The starting design was a 94-residue minibinder that laid two helices across a largely helical face of its target, a bacterial DUF507 domain-containing protein, while a third helix reached the target's C-terminal tail.

Target sequence: MSSRLSREKINYLSKRILEALTRNEQVEFLDDPNEIRLIIVRSIEEEMKLYELLDKKAIDKIQSQKKSIEEGSREWEILYRKYYNDELSKLGKLSE

Starting design: MKKKLTKKERKKEIRKKSRIILRIIARALAQGLKEQRGGLSKKEFREEYFEGFNALFIIFLRLVEKLFGEPDKEEIKEYYKELKKLYKEYLKQV

Modelled complex:
């Protein structure tokens, strides 16, 4: 199972976030829901591209190993998660 | 006479509004992730939860920048601290 948010989930989450902002009276100062929607959608799309790049970098590092490591194997999953998190940490994300 | 906010008062108001936005979107994200969990294992869900909250902070900062202007370094640190608190709070439900 992928450790990355799918496009379908991102679309769902975007709608959930927008609905929460537009329905909440505490943020009535947000008076342009179309602009807010565009910011949310574009931010998620750009984050998806970033995570796709991290995925590719992690896979490239695995494939650069001298020994062949079968995709989907236990060893592959351990290395993928390690390399992916290493790349993610370079961006100042929540990882240690 | 129109009420005029000082620079300090305006900045305080922006931080208050920004924190409200952060709490709303964090709750929406956490609830949405649970709704879309499907057959994910606990470990897989926690990984998506981690990635979701990292993306959330970027979404938050872009919203704040567009609406109120770029926050300074100290404001970003305080928002990030609040995000981490919210992340840990919601993670207990996973």
């Amino acid at each position: 199972m992928s450790s990355r948010l799918s496009r379908e989930k991102i679309n769902y989450l975007s709608k959930r976030i927008l609905e929460a902002l537009t329905r909440n009276e505490q943020v009535e100062f947000l008076d342009d829901p179309n602009e807010i929607r565009l910011i949310i959608v574009r931010s998620i799309e750009e984050e998806m591209k970033l995570y796709e790049l991290l995925d590719k970098k992690a896979i490239d590092k695995i494939q650069s190993q001298k020994k062949s490591i079968e995709e989907g194997s236990r060893e592959w999953e351990i290395l993928y998660r390690k390399y992916y998190n290493d790349e993610l940490s370079k961006l100042g994300k929540l990882s240690e | 006479m129109k009420k005029k906010l000082t620079k300090k008062e305006r900045k305080k108001e922006i931080r208050k509004k920004s924190r409200i936005i952060l709490r709303i979107i964090a709750r929406a994200l956490a609830q949405g992730l649970k709704e879309q969990r499907g057959g994910l294992s606990k470990k897989e869900f926690r990984e998506e939860y981690f990635e979701g909250f990292n993306a959330l902070f970027i979404i938050f900062l872009r919203l704040v920048e567009k609406l109120f202007g770029e926050p300074d370094k100290e404001e970003i640190k305080e928002y990030y601290k609040e995000l981490k608190k919210l992340y840990k709070e919601y993670l207990k439900q996973v």

All structures here were computed rather than measured, so every effect on binding is a prediction.

The binder's first helix set Ile24, Ile25, Ala28, Leu29 and Leu33 against a hydrophobic strip formed by target Leu13, Ile17, Ala20 and Leu21. Its second helix followed target Ile36, Ile39 and Ile44, with salt bridges toward both ends. Binder Phe50, Asn54, Tyr80 and Tyr87 gathered around Leu94 in the target's tail. Each mutant was compared with the parent sequence, meaning the best design up to that point.

The first mutation, Gln36Phe, replaced a glutamine that rested against target Lys9 and Tyr12 and shared a backbone hydrogen bond with Lys9. Predicted binding was far weaker. The mutant could not be placed on the target with confidence, so its contacts were unknown, but a rigid, nonpolar ring may have been a poor match for this partly polar site.

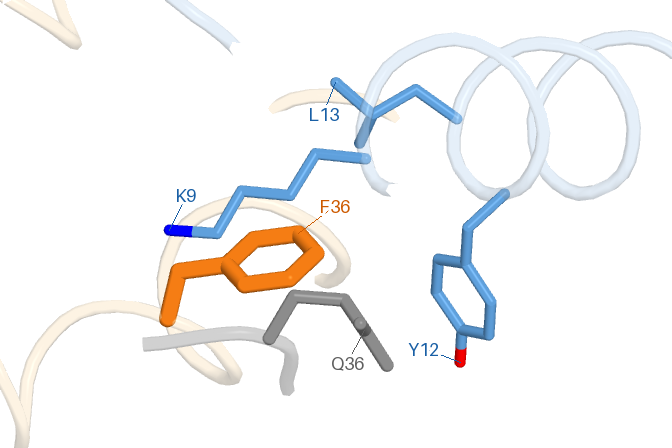
Gln36Phe laid onto the parent sequence's pose, with the old side chain in gray, the new one in orange and target Lys9, Tyr12 and Leu13 in blue. Dashes in these pictures mark polar contacts in a single prediction; the text goes by what most predictions agree on, which may be fewer bonds.

Glu48Gln neutralized a second-helix residue that touched target Leu5 and formed a salt bridge with target Lys9. The mutant ranked about level with the parent sequence. Glutamine stayed against Leu5 and hydrogen-bonded to Lys9, suggesting that a neutral polar partner could serve this lysine about as well as a charged one.

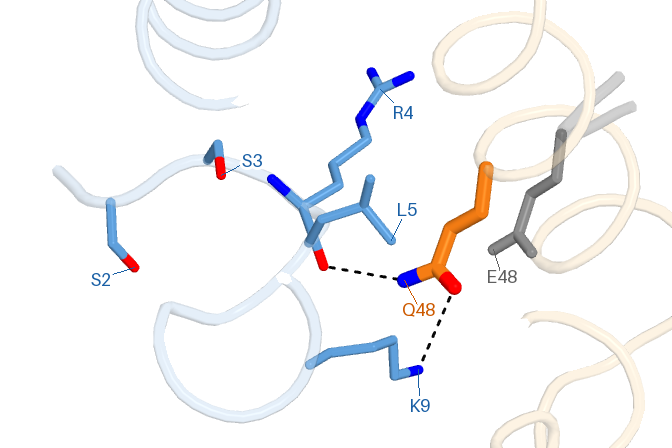
Glu48Gln beside target Arg4, Leu5 and Lys9.

Asn54Ser shortened a side chain that lay against target Lys93 and Leu94 and hydrogen-bonded to the Leu94 backbone. Predicted binding was essentially unchanged. Serine let go of the tail and hydrogen-bonded to target Tyr51, so a small polar residue could apparently trade one partner for another.

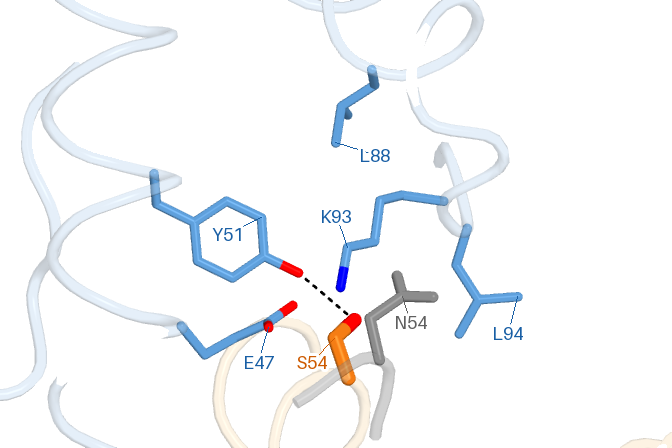
Asn54Ser with target Tyr51, Lys93 and Leu94.

In Glu51Thr, the original glutamate contacted target Arg4 and made hydrogen bonds involving backbone atoms with target Leu5 and Tyr51. The ranking hardly moved. Threonine settled against target Met48 and Tyr51, and this packing may have offset the lost polar contacts.

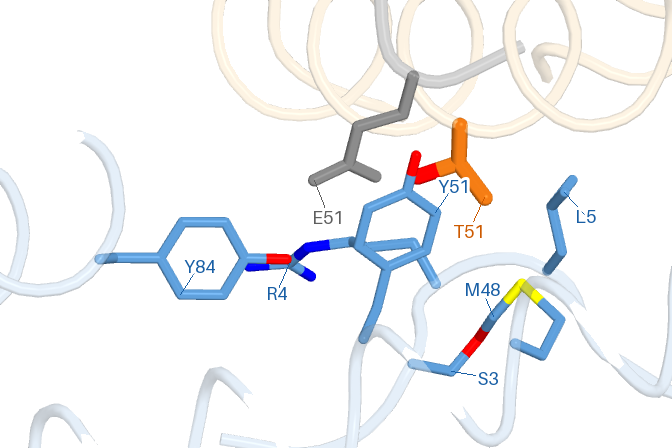
Glu51Thr among target Arg4, Leu5, Met48 and Tyr51.

Phe50Met exchanged the ring that met Leu88, Leu94 and Ser95, at the target's C-terminal end, for a flexible hydrophobic chain. Predicted binding improved, and this mutant became the parent sequence. Methionine kept the same three partners and perhaps fitted between them more easily. Farther along the helix, binder Lys66 gained a salt bridge with target Asp31 and contact with target Ile36, which may also have contributed.

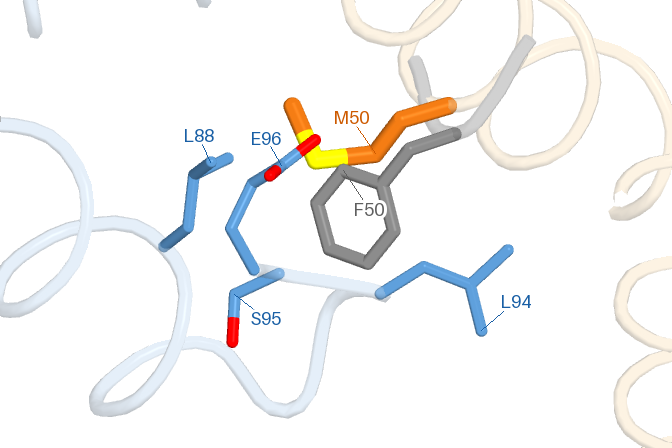
Phe50Met against target Leu88, Leu94, Ser95 and Glu96.

Ile59Met removed the branch from a second-helix residue seated on target Ile40 and Ile44. Predicted binding stayed about the same. Methionine held both contacts and also reached target Ile17 and Ser43, while binder Lys66 lost its newly acquired contacts. The gains and losses may have cancelled.

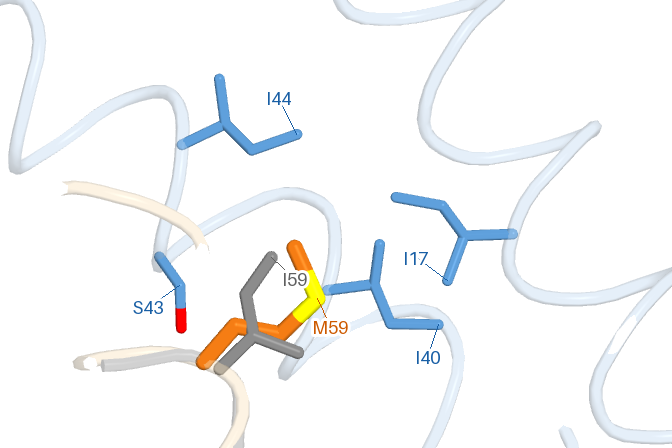
Ile59Met with target Ile17, Ile40, Ser43 and Ile44.

Ile59Phe put an aromatic ring in the same place over target Ile40 and Ile44. This mutant ranked worse. The ring left Ile44 and lay against target Ile36, Ile39 and Ile40, while binder Leu63 lost its contact with Ile36. The site seemed to accommodate aliphatic chains more readily than a broad ring that encroached on a neighbor.

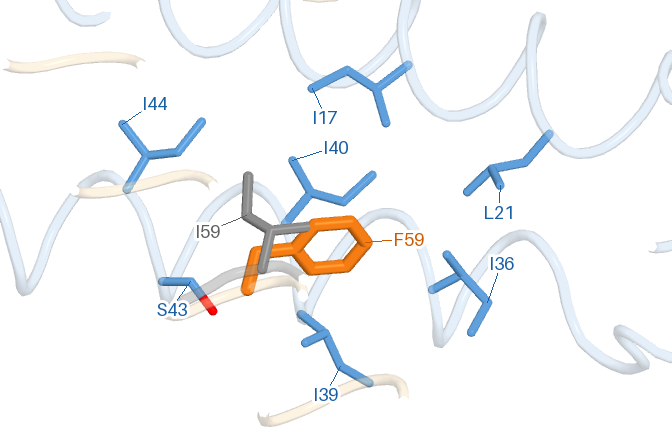
Ile59Phe with target Ile36, Ile39, Ile40 and Ile44.

Glu47Lys reversed the charge of a binder residue that formed a salt bridge with target Arg81. Predicted binding was far stronger, and the parent sequence became Phe50Met+Glu47Lys. Lysine lay along target Tyr84, hydrogen-bonded to target Tyr80 and made a backbone hydrogen bond with target Glu96, which binder Met50 now touched too. Lysine offers both a hydrocarbon stem for packing and an amine for hydrogen bonding, and the new contacts apparently outweighed the lost salt bridge and the nearby positive charge of target Arg4.

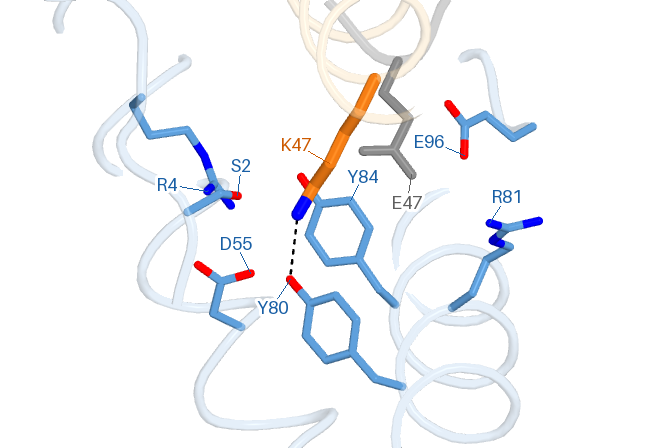
Glu47Lys among target Arg4, Tyr80, Arg81, Tyr84 and Glu96.

Ile20Leu altered a first-helix residue that only grazed target Gln26. There was no appreciable change in predicted binding. Leucine made fuller contact with target Gln26 and Val27, but extra packing at this edge of the interface seemed to count for little.

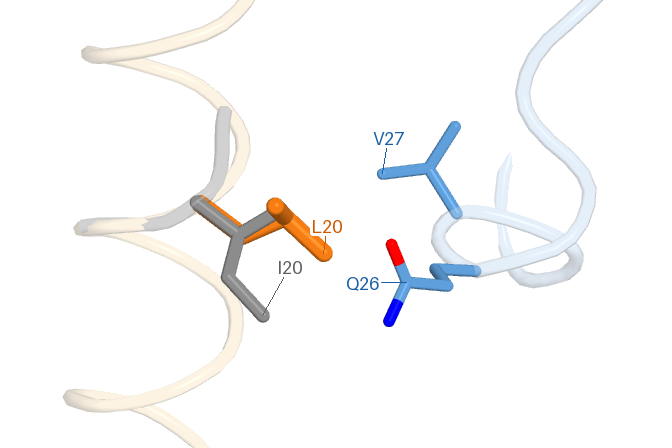
Ile20Leu next to target Gln26 and Val27.

Ile25Met changed a residue lying on target Ile17 and Leu21, within the hydrophobic strip. Predicted binding was reduced. Methionine retained both partners, but binder Ala28 parted from target Arg16 and binder Leu29 from target Ile17, amid gains and losses on the second helix. The longer chain may have disturbed the close seating that isoleucine allowed.

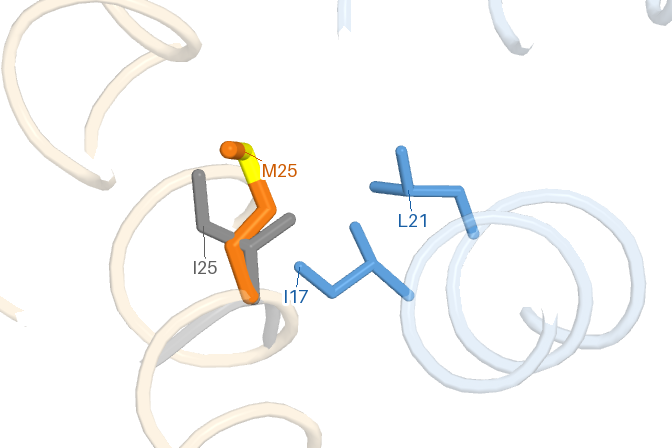
Ile25Met facing target Ile17 and Leu21.

Met50Phe restored the original ring where methionine now touched target Leu88, Leu94, Ser95 and Glu96. The reversion ranked worse. Phenylalanine kept these partners and added target Tyr84, yet the hydrogen bonds from binder Lys47 to target Glu96 and from binder Tyr80 to target Leu94 disappeared. Methionine was thus preferred with either residue at position 47, probably because it adapted better to the tail.

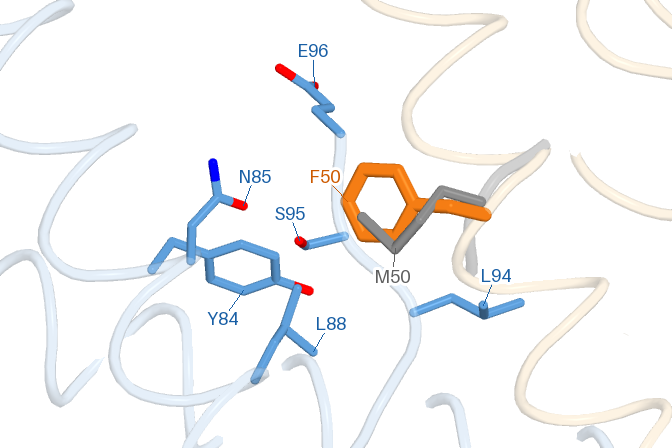
Met50Phe with target Tyr84, Leu88, Leu94, Ser95 and Glu96.

Leu33Phe enlarged a first-helix side chain that rested on target Leu13. The result was weaker predicted binding. The ring also reached target Leu5, and binder Glu44, Lys47 and Glu48 picked up contacts with target Ser3. Lys47, however, gave up its hydrogen bonds to target Tyr80 and Glu96, plausibly a poor exchange.

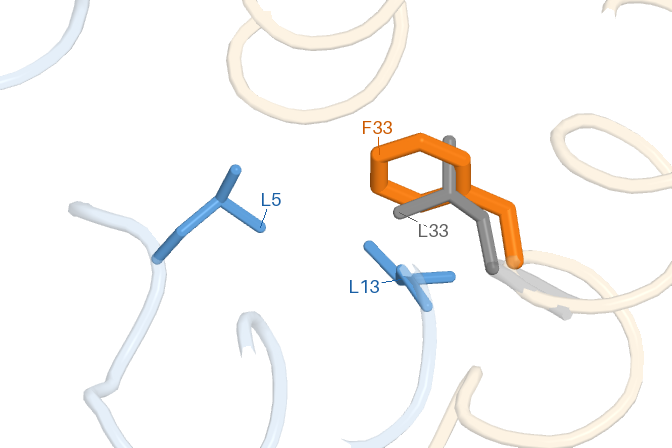
Leu33Phe beside target Leu5 and Leu13.

Tyr87Phe took the hydroxyl from a third-helix tyrosine that leaned on target Leu94. Predicted binding was greatly reduced. The ring still touched Leu94, and although binder Lys47 lost its backbone hydrogen bond with target Glu96, the contacts did not explain so large an effect.

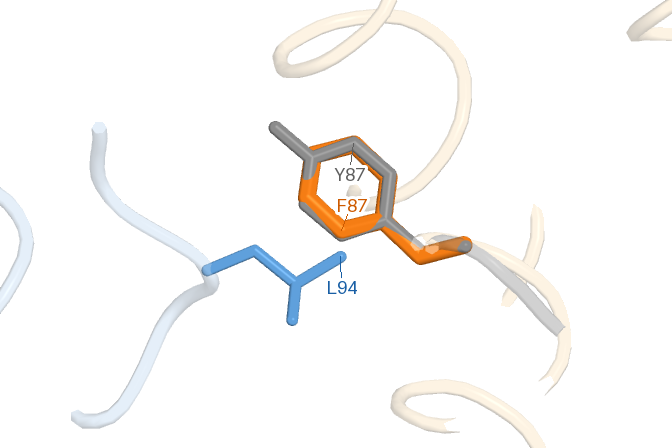
Tyr87Phe alongside target Leu94.

Lys16Arg swapped one positive residue for another at a first-helix position with no lasting contact with the target. The mutant ranked much as the parent sequence did. Arginine found no steady partner either, consistent with a position outside the interface.

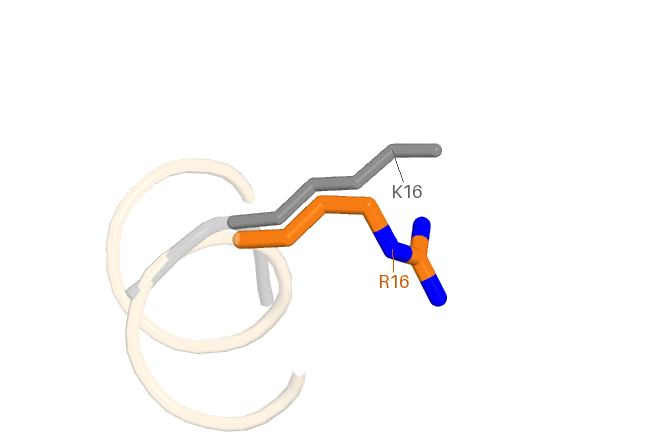
Lys16Arg, with no target residue near enough to be drawn.

Tyr80Asn shortened the binder's third-helix tyrosine that hydrogen-bonded to the backbone of target Gly92 and Leu94. Predicted binding was about unchanged. Asparagine merely brushed Gly92, implying that those hydrogen bonds added little net stability, perhaps because water could replace them.

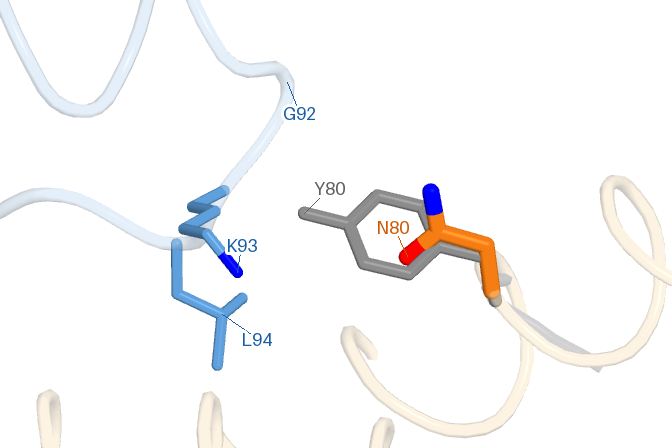
Binder Tyr80Asn near target Gly92, Lys93 and Leu94.

Asn54Gln added one methylene to the asparagine that touched target Lys93 and hydrogen-bonded to the target's Leu94 backbone. The mutant ranked far worse. Glutamine still touched Leu94 but hydrogen-bonded to target Tyr51, while binder Lys47 lost its bond to target Glu96 and binder Met50 its contact with target Ser95. Serine had made a similar switch to Tyr51 without penalty, albeit in an earlier parent sequence, so the added length was the likelier cause.

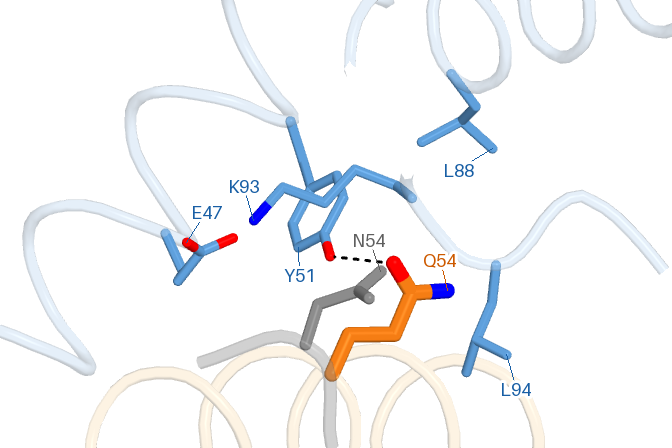
Asn54Gln with target Tyr51, Lys93 and Leu94.

Ala28Ser added a hydroxyl to a small first-helix residue tucked against target Arg16 and Ile17. Predicted binding held roughly steady. Serine kept only the Ile17 contact, suggesting that it was small enough to fit and that packing against Arg16 was dispensable.

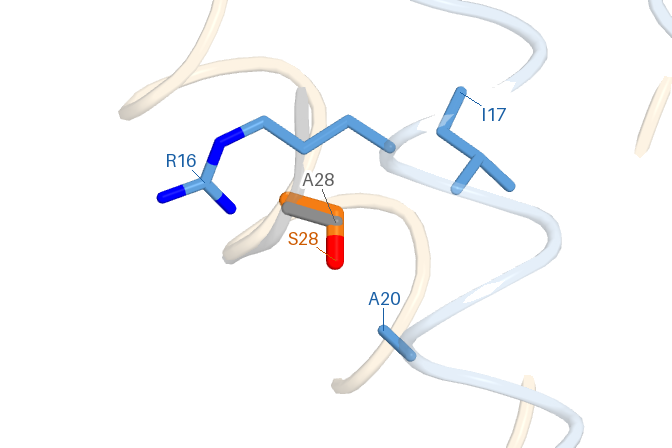
Ala28Ser facing target Arg16, Ile17 and Ala20.

Asn54Leu placed a hydrophobic side chain where asparagine met target Lys93 and bonded to the backbone of target Leu94. Predicted binding was much weaker. Leucine touched target Tyr51, Lys93 and Leu94, but its side chain could form no hydrogen bond, and binder Lys47 again lost its bond to target Glu96. Together with serine and glutamine, this pointed to a site suited to a residue both compact and polar.

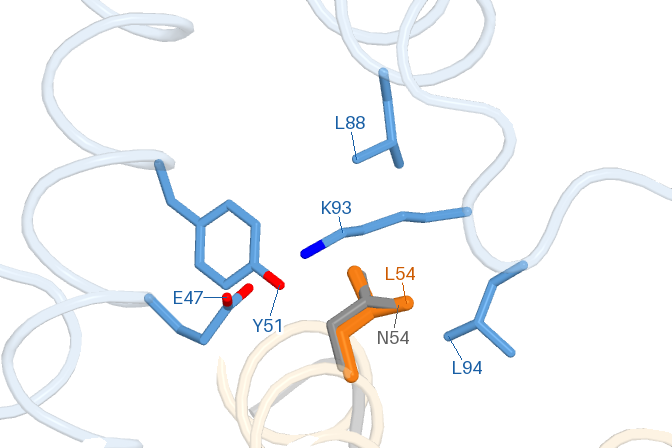
Asn54Leu among target Tyr51, Leu88, Lys93 and Leu94.

The best design overall was Phe50Met+Glu47Lys, which ranked far better than the starting design and had a confidently predicted interface.

Final design: MKKKLTKKERKKEIRKKSRIILRIIARALAQGLKEQRGGLSKKEFRKEYMEGFNALFIIFLRLVEKLFGEPDKEEIKEYYKELKKLYKEYLKQV

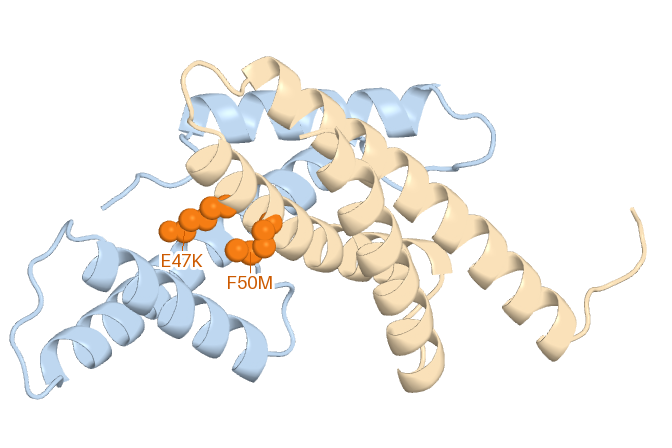
The whole final complex, with the target in pale blue, the binder in pale orange and the side chains from Phe50Met+Glu47Lys as orange spheres.

Against this target, the predictions favored a binder that covered the hydrophobic helical surfaces with aliphatic side chains and fitted closely around the C-terminal tail. On the helices, that meant binder Ile25 and Leu33 over target Leu13, Ile17 and Leu21, isoleucine or methionine at binder position 59 over target Ile40 and Ile44, and binder Gln36 beside target Lys9 and Tyr12. Near the tail, they favored lysine at binder position 47 reaching target Tyr80, Tyr84 and Glu96, a flexible methionine at 50, a small polar residue at 54 and tyrosine, with its hydroxyl, at 87.

Binder positions 16, 20, 28, 48, 51 and 80 each tolerated the one substitution tried. The predictions disfavored phenylalanine at 33, 36, 50, 59 and 87, methionine at 25, and glutamine or leucine at 54. Several of these side chains touched more of the target than the ones they replaced, so a good fit that preserved neighboring interactions appeared to matter more than added contact.